Biochemist: The target is a helix-turn-helix domain-containing protein from Corynebacterium.

Target sequence: MQPKIIDADTGKELWTGADCADHIGVSYAAWRNYSANHRTPEHVAMILGRTRLWLADEVREWHANRPGSPHQLRK

Starting nanobody, numbered sequentially: QVQLVESGGGLVQAGGSLRLSCAASGRNFIIIAMGWFRQAPGKERDIVAAIEWSTGRTYYADSVKGRFTISRDNAKNTVYLQMNSLKPEDTAVYYCNALSYSYDSGHLLLSWGQGTQVTVSS

Here is the predicted structure of the unmutated complex.
Amino acid sequence: MQPKIIDADTGKELWTGADCADHIGVSYAAWRNYSANHRTPEHVAMILGRTRLWLADEVREWHANRPGSPHQLRK
Amino acid sequence: QVQLVESGGGLVQAGGSLRLSCAASGRNFIIIAMGWFRQAPGKERDIVAAIEWSTGRTYYADSVKGRFTISRDNAKNTVYLQMNSLKPEDTAVYYCNALSYSYDSGHLLLSWGQGTQVTVSS
Repeated sequence: MQPKIIDADTGKELWTGADCADHIGVSYAAWRNYSANHRTPEHVAMILGRTRLWLADEVREWHANRPGSPHQLRK
Repeated sequence: QVQLVESGGGLVQAGGSLRLSCAASGRNFIIIAMGWFRQAPGKERDIVAAIEWSTGRTYYADSVKGRFTISRDNAKNTVYLQMNSLKPEDTAVYYCNALSYSYDSGHLLLSWGQGTQVTVSS
């Protein structure tokens, strides 16, 4: 099991942009474009200069509710 | 769990200097990175500077380059922010944060300090 990033105050899991991209099945470059165009949940923290972090549960919920989401019923 | 305590804030006239400190304490951890953020009233919390612990590599926001210097003391698990040539727009609450690895949990922890007020009068 790989280490997670945890917000010490809330106990909630945080994701890098690479984690977010992996979850929704796109490249990291695509995630960066989505985020820059405000098409994703907002990041909630930064580390190491400009490494943005997202709440994992917000990204999961946003992805599950996207128009045309892969999770939606097909056929 | 890692606790962060900031100090060194205060009131200073424009052109003056302040030095902020943030000490990390806790059990069975190592620091990966530390940084400083600031939040003025009615504004979002913005990055000011950050330092990667093992390498000493630094990052600065464009608005503070040349005026602020981030540094660290590895033995004390302490990060510093030297603020020179202060301007009224530097007025904000300054927050320390840290990314640490916890040997107890096996996870990375992102921790924030309580903040210290910096006020720059004209």

Structural biologist: Every structure and binding outcome discussed here is a computational prediction, not a measurement.

Biochemist: The first round is L109S. The binder's Leu109, in CDR3, rests against the target's Ile6. Is this replacement likely to harm binding?

Structural biologist: Yes, likely harmful, and the complex can no longer be modelled with confidence. Serine is small and polar, so it probably leaves Ile6 without a hydrophobic partner. The starting design remains our reference.

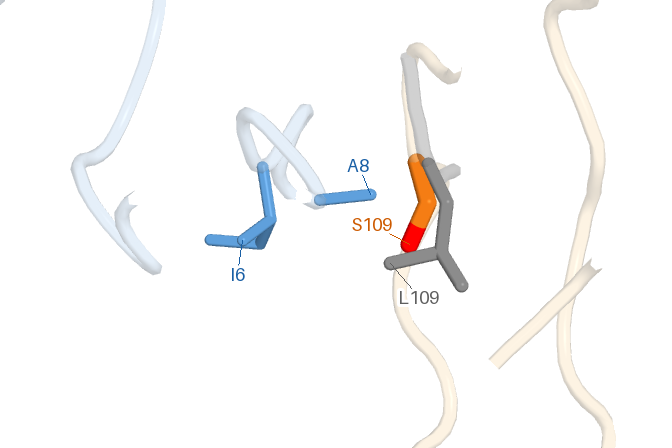
L109S near target Ile6 and Ala8, with the old side chain gray, the new one orange and target residues blue. These views use one predicted model apiece and draw its polar contacts as dashes; the discussion ignores those that don't recur across predictions.

Biochemist: Next is L110I. Leu110 forms backbone hydrogen bonds with target Ile6 and Ala8, and its side chain meets Leu14 and Ile47. Is affinity expected to increase?

Structural biologist: No, a decrease is expected, with no reliable binding geometry. Isoleucine is just as greasy as leucine but branches closer to the backbone, which suggests that shape matters here.

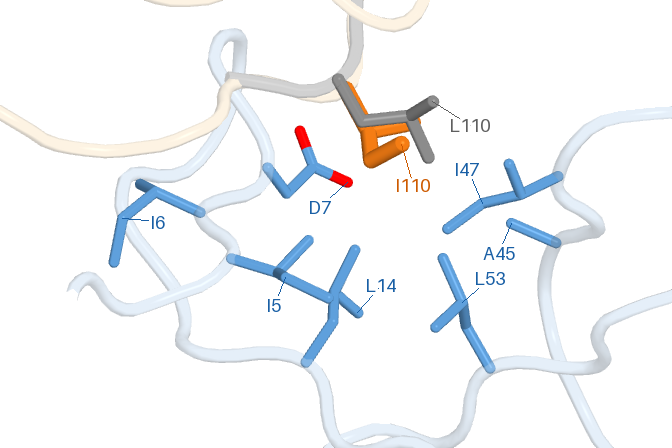
L110I with target Ile6, Leu14 and Ile47.

Biochemist: In L99I+L109P, CDR3's Leu99 only grazes target Ile5 and Ile47, while Leu109 lies on Ile6. Is the pair neutral?

Structural biologist: No, it's predicted to be detrimental, and the binder's placement becomes uncertain. Proline could distort the stretch of CDR3 that pairs with the target's backbone, but I can't separate its effect from that of L99I.

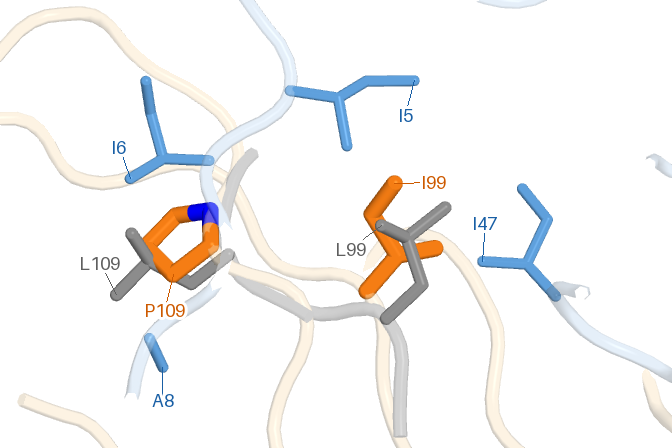
L99I+L109P with target Ile5, Ile6, Ala8 and Ile47.

Biochemist: Ala33, in CDR1, touches target Leu48. Describe the predicted consequence of A33D.

Structural biologist: None. Aspartate keeps that contact and adds a hydrogen bond to the Leu48 backbone. The cost of taking a charged group out of water may cancel the gain. We keep alanine.

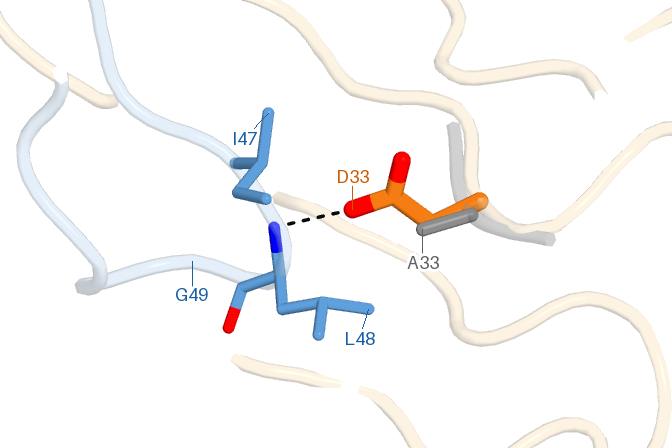
A33D with target Ile47, Leu48 and Gly49.

Biochemist: A33N replaces the same alanine against Leu48. If I drop it from the panel, do I miss a better binder?

Structural biologist: No, it's predicted to bind about the same. Asparagine still touches Leu48, without aspartate's hydrogen bond. The position seems to accept modest polar side chains without rewarding them.

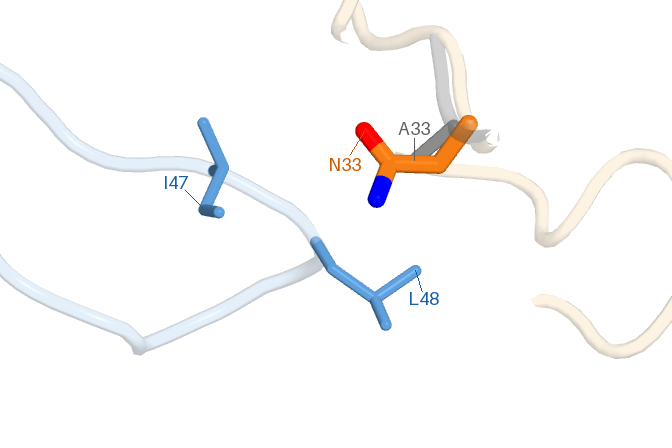
A33N with target Ile47 and Leu48.

Biochemist: Now L108F+L109P. Leu108 pairs its backbone with target Lys4 and Ile6 and leans on Ile5; Leu109 covers Ile6. Is this likely to be harmful?

Structural biologist: Yes, likely harmful, and no dependable arrangement of the complex emerges. Both proline-containing variants behave this way, so I suspect its ring restricts the backbone, though this pair alone can't clear phenylalanine.

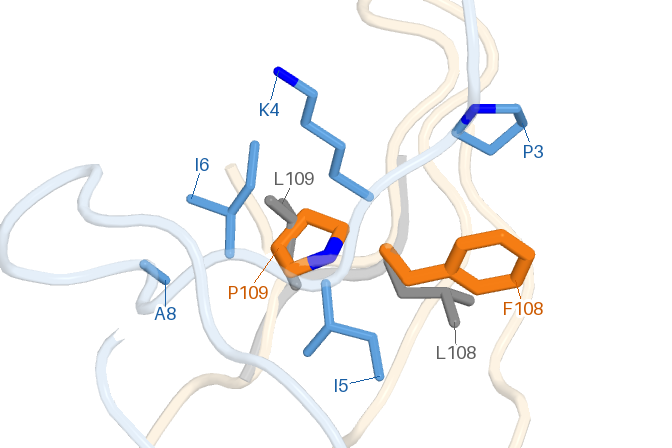
L108F+L109P with target Lys4, Ile5 and Ile6.

Biochemist: Take H107W+L108M. CDR3's His107 touches target Lys4 and Ile6 and hydrogen-bonds to the Lys4 backbone. Leu108 has its backbone pairing and its Ile5 contact. Should we expect higher affinity?

Structural biologist: No, essentially no change is expected. Tryptophan keeps the packing but loses the hydrogen bond, while methionine keeps leucine's contacts and also reaches Pro3. The effects may offset each other, or both may be small. Neither replacement is retained.

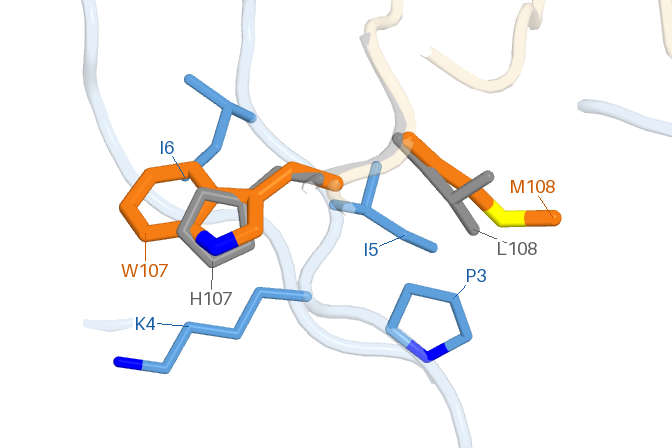
H107W+L108M with target Pro3, Lys4, Ile5 and Ile6.

Biochemist: Ser111, in CDR3, makes only glancing contact with target Ala8. Is S111R neutral for binding?

Structural biologist: No, it's predicted to be beneficial. Arginine lies against Ala8 and forms a salt bridge with target Asp9. It probably helps by offering both a long hydrocarbon stem for packing and a positive tip for the carboxylate. This becomes the reference.

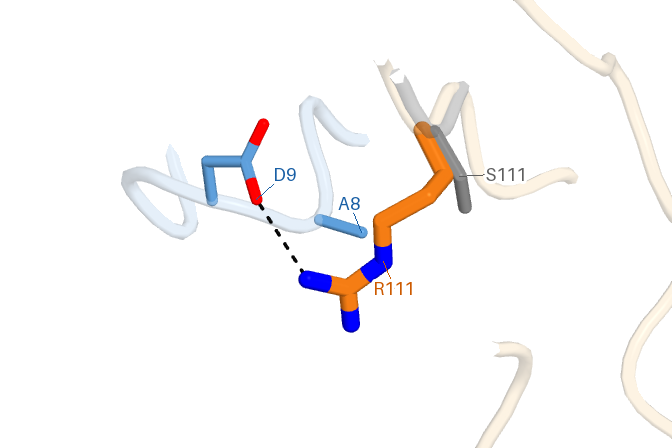
S111R with target Ala8 and Asp9.

Biochemist: In that reference, CDR2's Tyr59 sits against target Gly49 and Arg50. A verdict on the predicted effect of Y59F?

Structural biologist: None. Phenylalanine stays on Gly49 but loses Arg50, and the binder's Ala50 loses contact with target Leu48. Those contacts and the tyrosine hydroxyl apparently contribute little. Tyrosine stays.

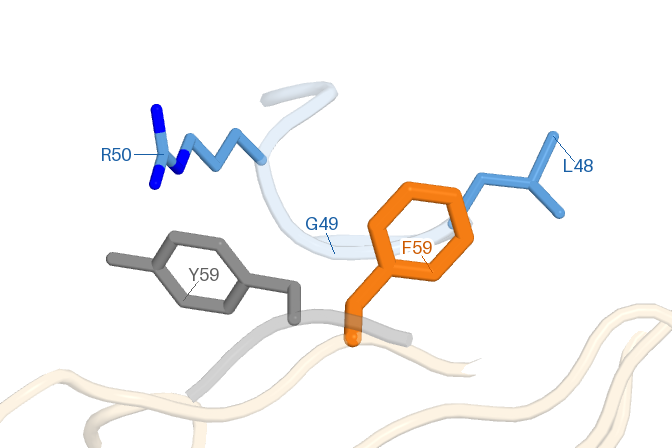
Y59F with target Leu48, Gly49 and Arg50.

Biochemist: This round has L108F alone, replacing the leucine that touches target Ile5 and pairs with Lys4 and Ile6. Would skipping it mean missing a better binder?

Structural biologist: No, predicted binding is about the same, so leucine stays. Phenylalanine preserves those contacts and adds Pro3. Backbone pairing may matter more here than which large hydrophobic side chain is present. That also points toward proline as the trouble in L108F+L109P, although the reference has since changed.

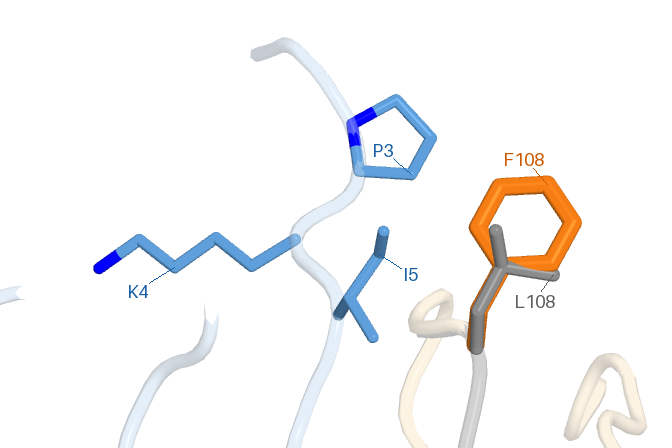
L108F with target Pro3, Lys4 and Ile5.

Biochemist: Then N97G+R111K. CDR3's Asn97 hydrogen-bonds to the backbone of target Met46, and Arg111 engages Ala8 and Asp9. Is harm likely?

Structural biologist: Yes, the pair is likely harmful. Glycine makes no consistent target contact, whereas lysine touches Ala8 and Asp9 and keeps the salt bridge. The lost hydrogen bond, a more flexible backbone or lysine's different tip could each be responsible.

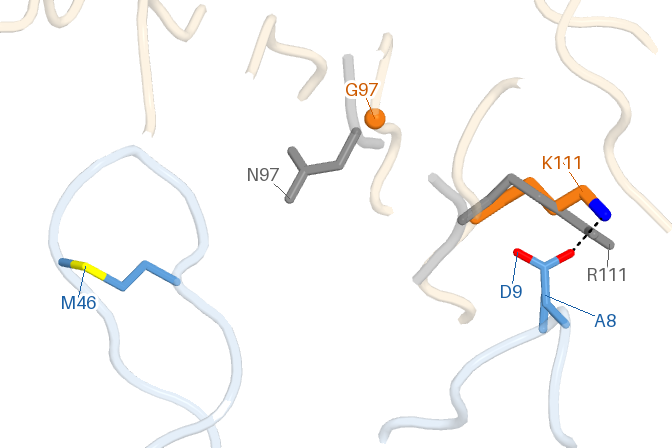
N97G+R111K with target Ala8, Asp9 and Met46.

Biochemist: R111E replaces that same arginine, which rests on Ala8 and bridges to Asp9. Is an increase in affinity expected?

Structural biologist: No, a large decrease is expected, and the model offers no trustworthy complex. Glutamate would remove the salt bridge and bring a negative charge toward Asp9, so repulsion is a plausible cause.

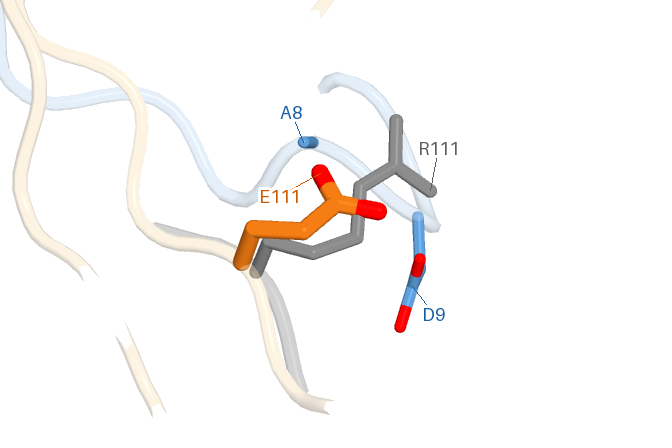
R111E with target Ala8 and Asp9.

Biochemist: What about L110T? Leu110 pairs with target Ile6 and Ala8 and contacts Leu14 and Ile47. Is that a neutral change?

Structural biologist: No, it's predicted to be strongly detrimental, with the binding mode left unresolved. Threonine branches early, like isoleucine, and is also shorter and more polar than leucine. It probably fits this hydrophobic patch poorly.

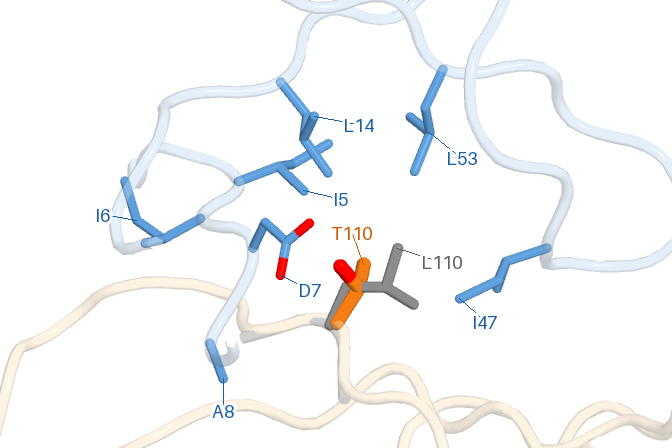
L110T with target Ile6, Ala8, Leu14 and Ile47.

Biochemist: Leu99 just brushes target Ile5 and Ile47. Sum up the prediction for L99F.

Structural biologist: Improvement. Phenylalanine settles against both isoleucines, probably filling space that leucine leaves open. The binder's framework Trp112 also gains a backbone hydrogen bond to target Asp9. The new reference carries S111R+L99F.

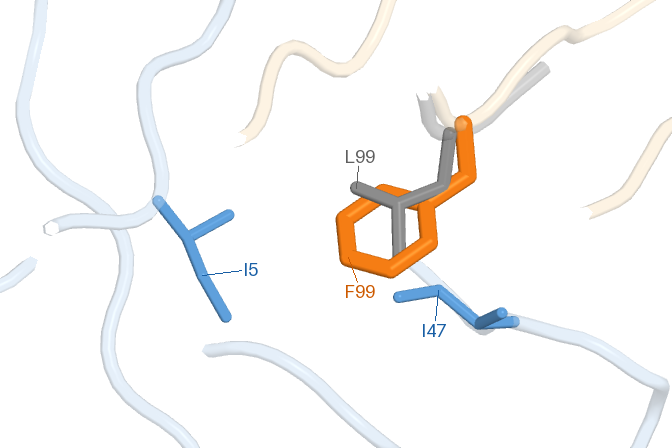
L99F with target Ile5 and Ile47.

Biochemist: R111S restores the original serine. Arg111 now packs against target Ala8, hydrogen-bonds to its backbone and bridges to Asp9. Would I miss a better binder by leaving this out?

Structural biologist: No, drop it; predicted binding declines. Serine scarcely reaches Ala8, the salt bridge disappears, and Trp112 loses its hydrogen bond to Asp9. Arginine still appears to matter with Phe99 present, perhaps partly by steadying its neighbor.

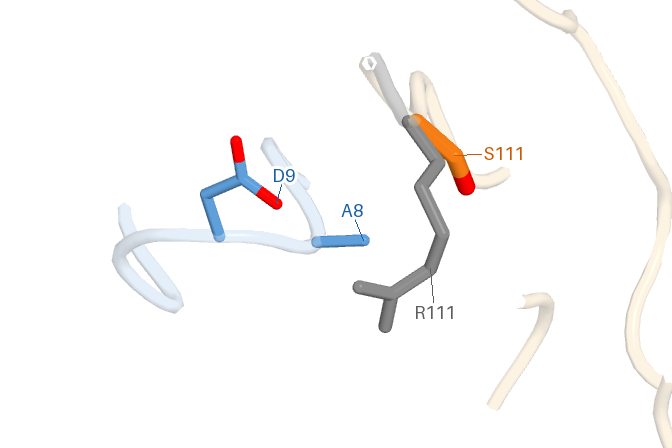
R111S with target Ala8 and Asp9.

Biochemist: R111W puts tryptophan in place of the arginine contacting Ala8 and Asp9. Is it likely to hurt?

Structural biologist: Yes, likely harmful. Tryptophan still covers Ala8, but arginine's polar interactions are gone, as is the Trp112 bond to Asp9. Bulk alone doesn't seem to substitute for a positive, hydrogen-bonding tip.

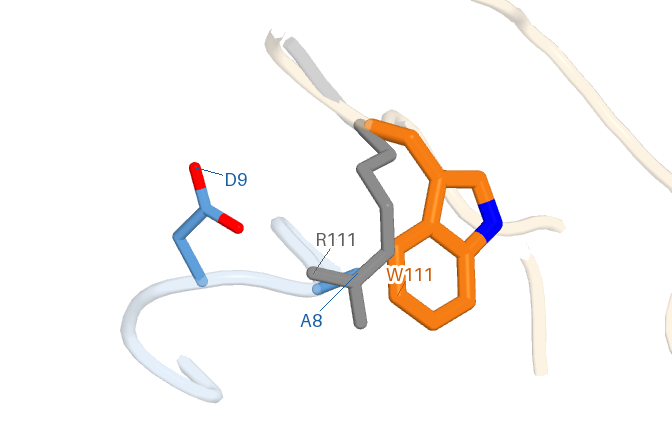
R111W with target Ala8 and Asp9.

Biochemist: Next is N97R+S105A, both in CDR3. In the current reference, neither Asn97 nor Ser105 touches the target consistently. Is affinity expected to rise?

Structural biologist: Yes, an increase is expected, and the pair enters the reference. Arg97 only skims target Asp7 and Ala45, and Ala105 has no lasting contact. Elsewhere, Leu108 gains Pro3 and Leu109 gains Ala8, while His107 loses its hydrogen bond to Lys4. The loop may settle differently, but the contacts don't clearly explain the gain, and neither replacement can take the credit alone.

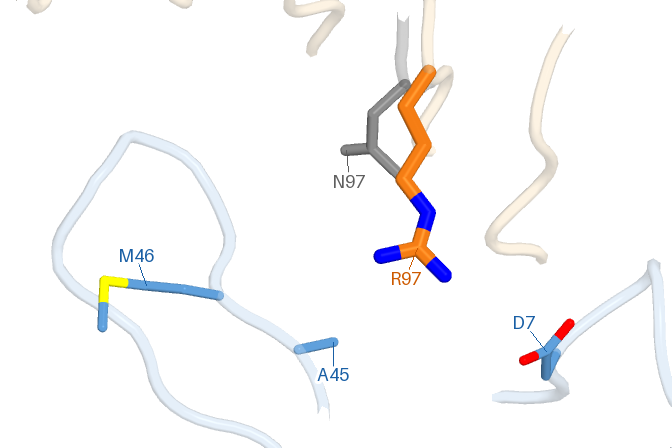
N97R with target Asp7, Ala45 and Met46.

Biochemist: Now L110M. In this reference, Leu110's steady contacts are its backbone hydrogen bonds with target Ile6 and Ala8. Is methionine neutral?

Structural biologist: No, it's predicted to be detrimental, so leucine stays. Methionine keeps the backbone pairing and touches Leu14, Ile47 and Leu53, so the contacts don't account for the decline. Ordering its flexible side chain may carry a cost.

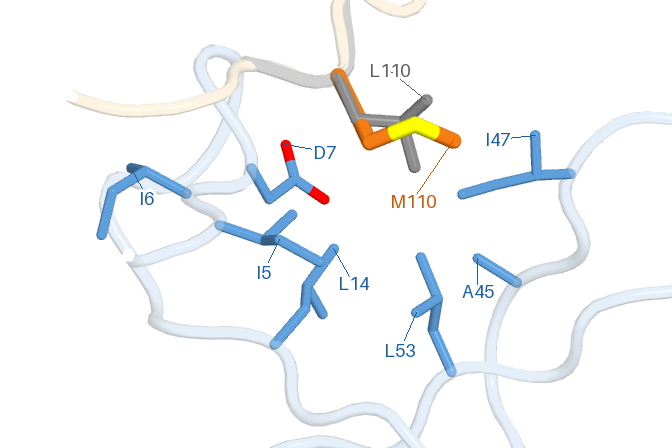
L110M with target Leu14, Ile47 and Leu53.

Biochemist: Which design comes out best overall?

Structural biologist: The one carrying N97R+L99F+S105A+S111R. It is predicted to bind far better than the start, with a confidently modelled interface.

Its sequence: QVQLVESGGGLVQAGGSLRLSCAASGRNFIIIAMGWFRQAPGKERDIVAAIEWSTGRTYYADSVKGRFTISRDNAKNTVYLQMNSLKPEDTAVYYCRAFSYSYDAGHLLLRWGQGTQVTVSS

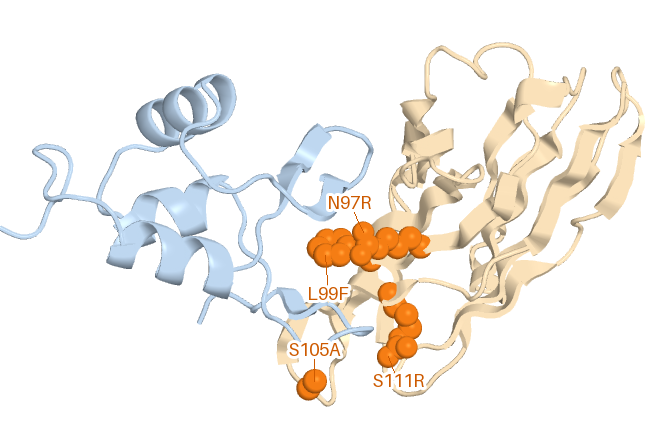
The final complex, with the target pale blue, the binder pale orange and side chains that differ from the start as orange spheres.

Biochemist: So what does this target want from a binder?

Structural biologist: The predictions favor a CDR3 whose backbone pairs with the target like an extra strand, through binder positions 108 and 110 and target Lys4, Ile6 and Ala8. Hydrophobic side chains support that pairing. Position 108 accepts leucine or phenylalanine, while 109 and 110 do best with leucine among the residues tried. Phenylalanine at 99 is favored against target Ile5 and Ile47.

Beside that hydrophobic surface, the models favor arginine at binder position 111 for the salt bridge to target Asp9, with Trp112 adding a backbone hydrogen bond. Arg97 and Ala105 are favored as a pair, for unclear reasons. CDR1 and CDR2 contact the target around Leu48 and Gly49, where the replacements tried at binder positions 33 and 59 make little predicted difference.

The predictions argue against serine, and probably proline, at 109, and against isoleucine, methionine and especially threonine at 110. At 111 they disfavor giving up the positive charge and, above all, reversing it.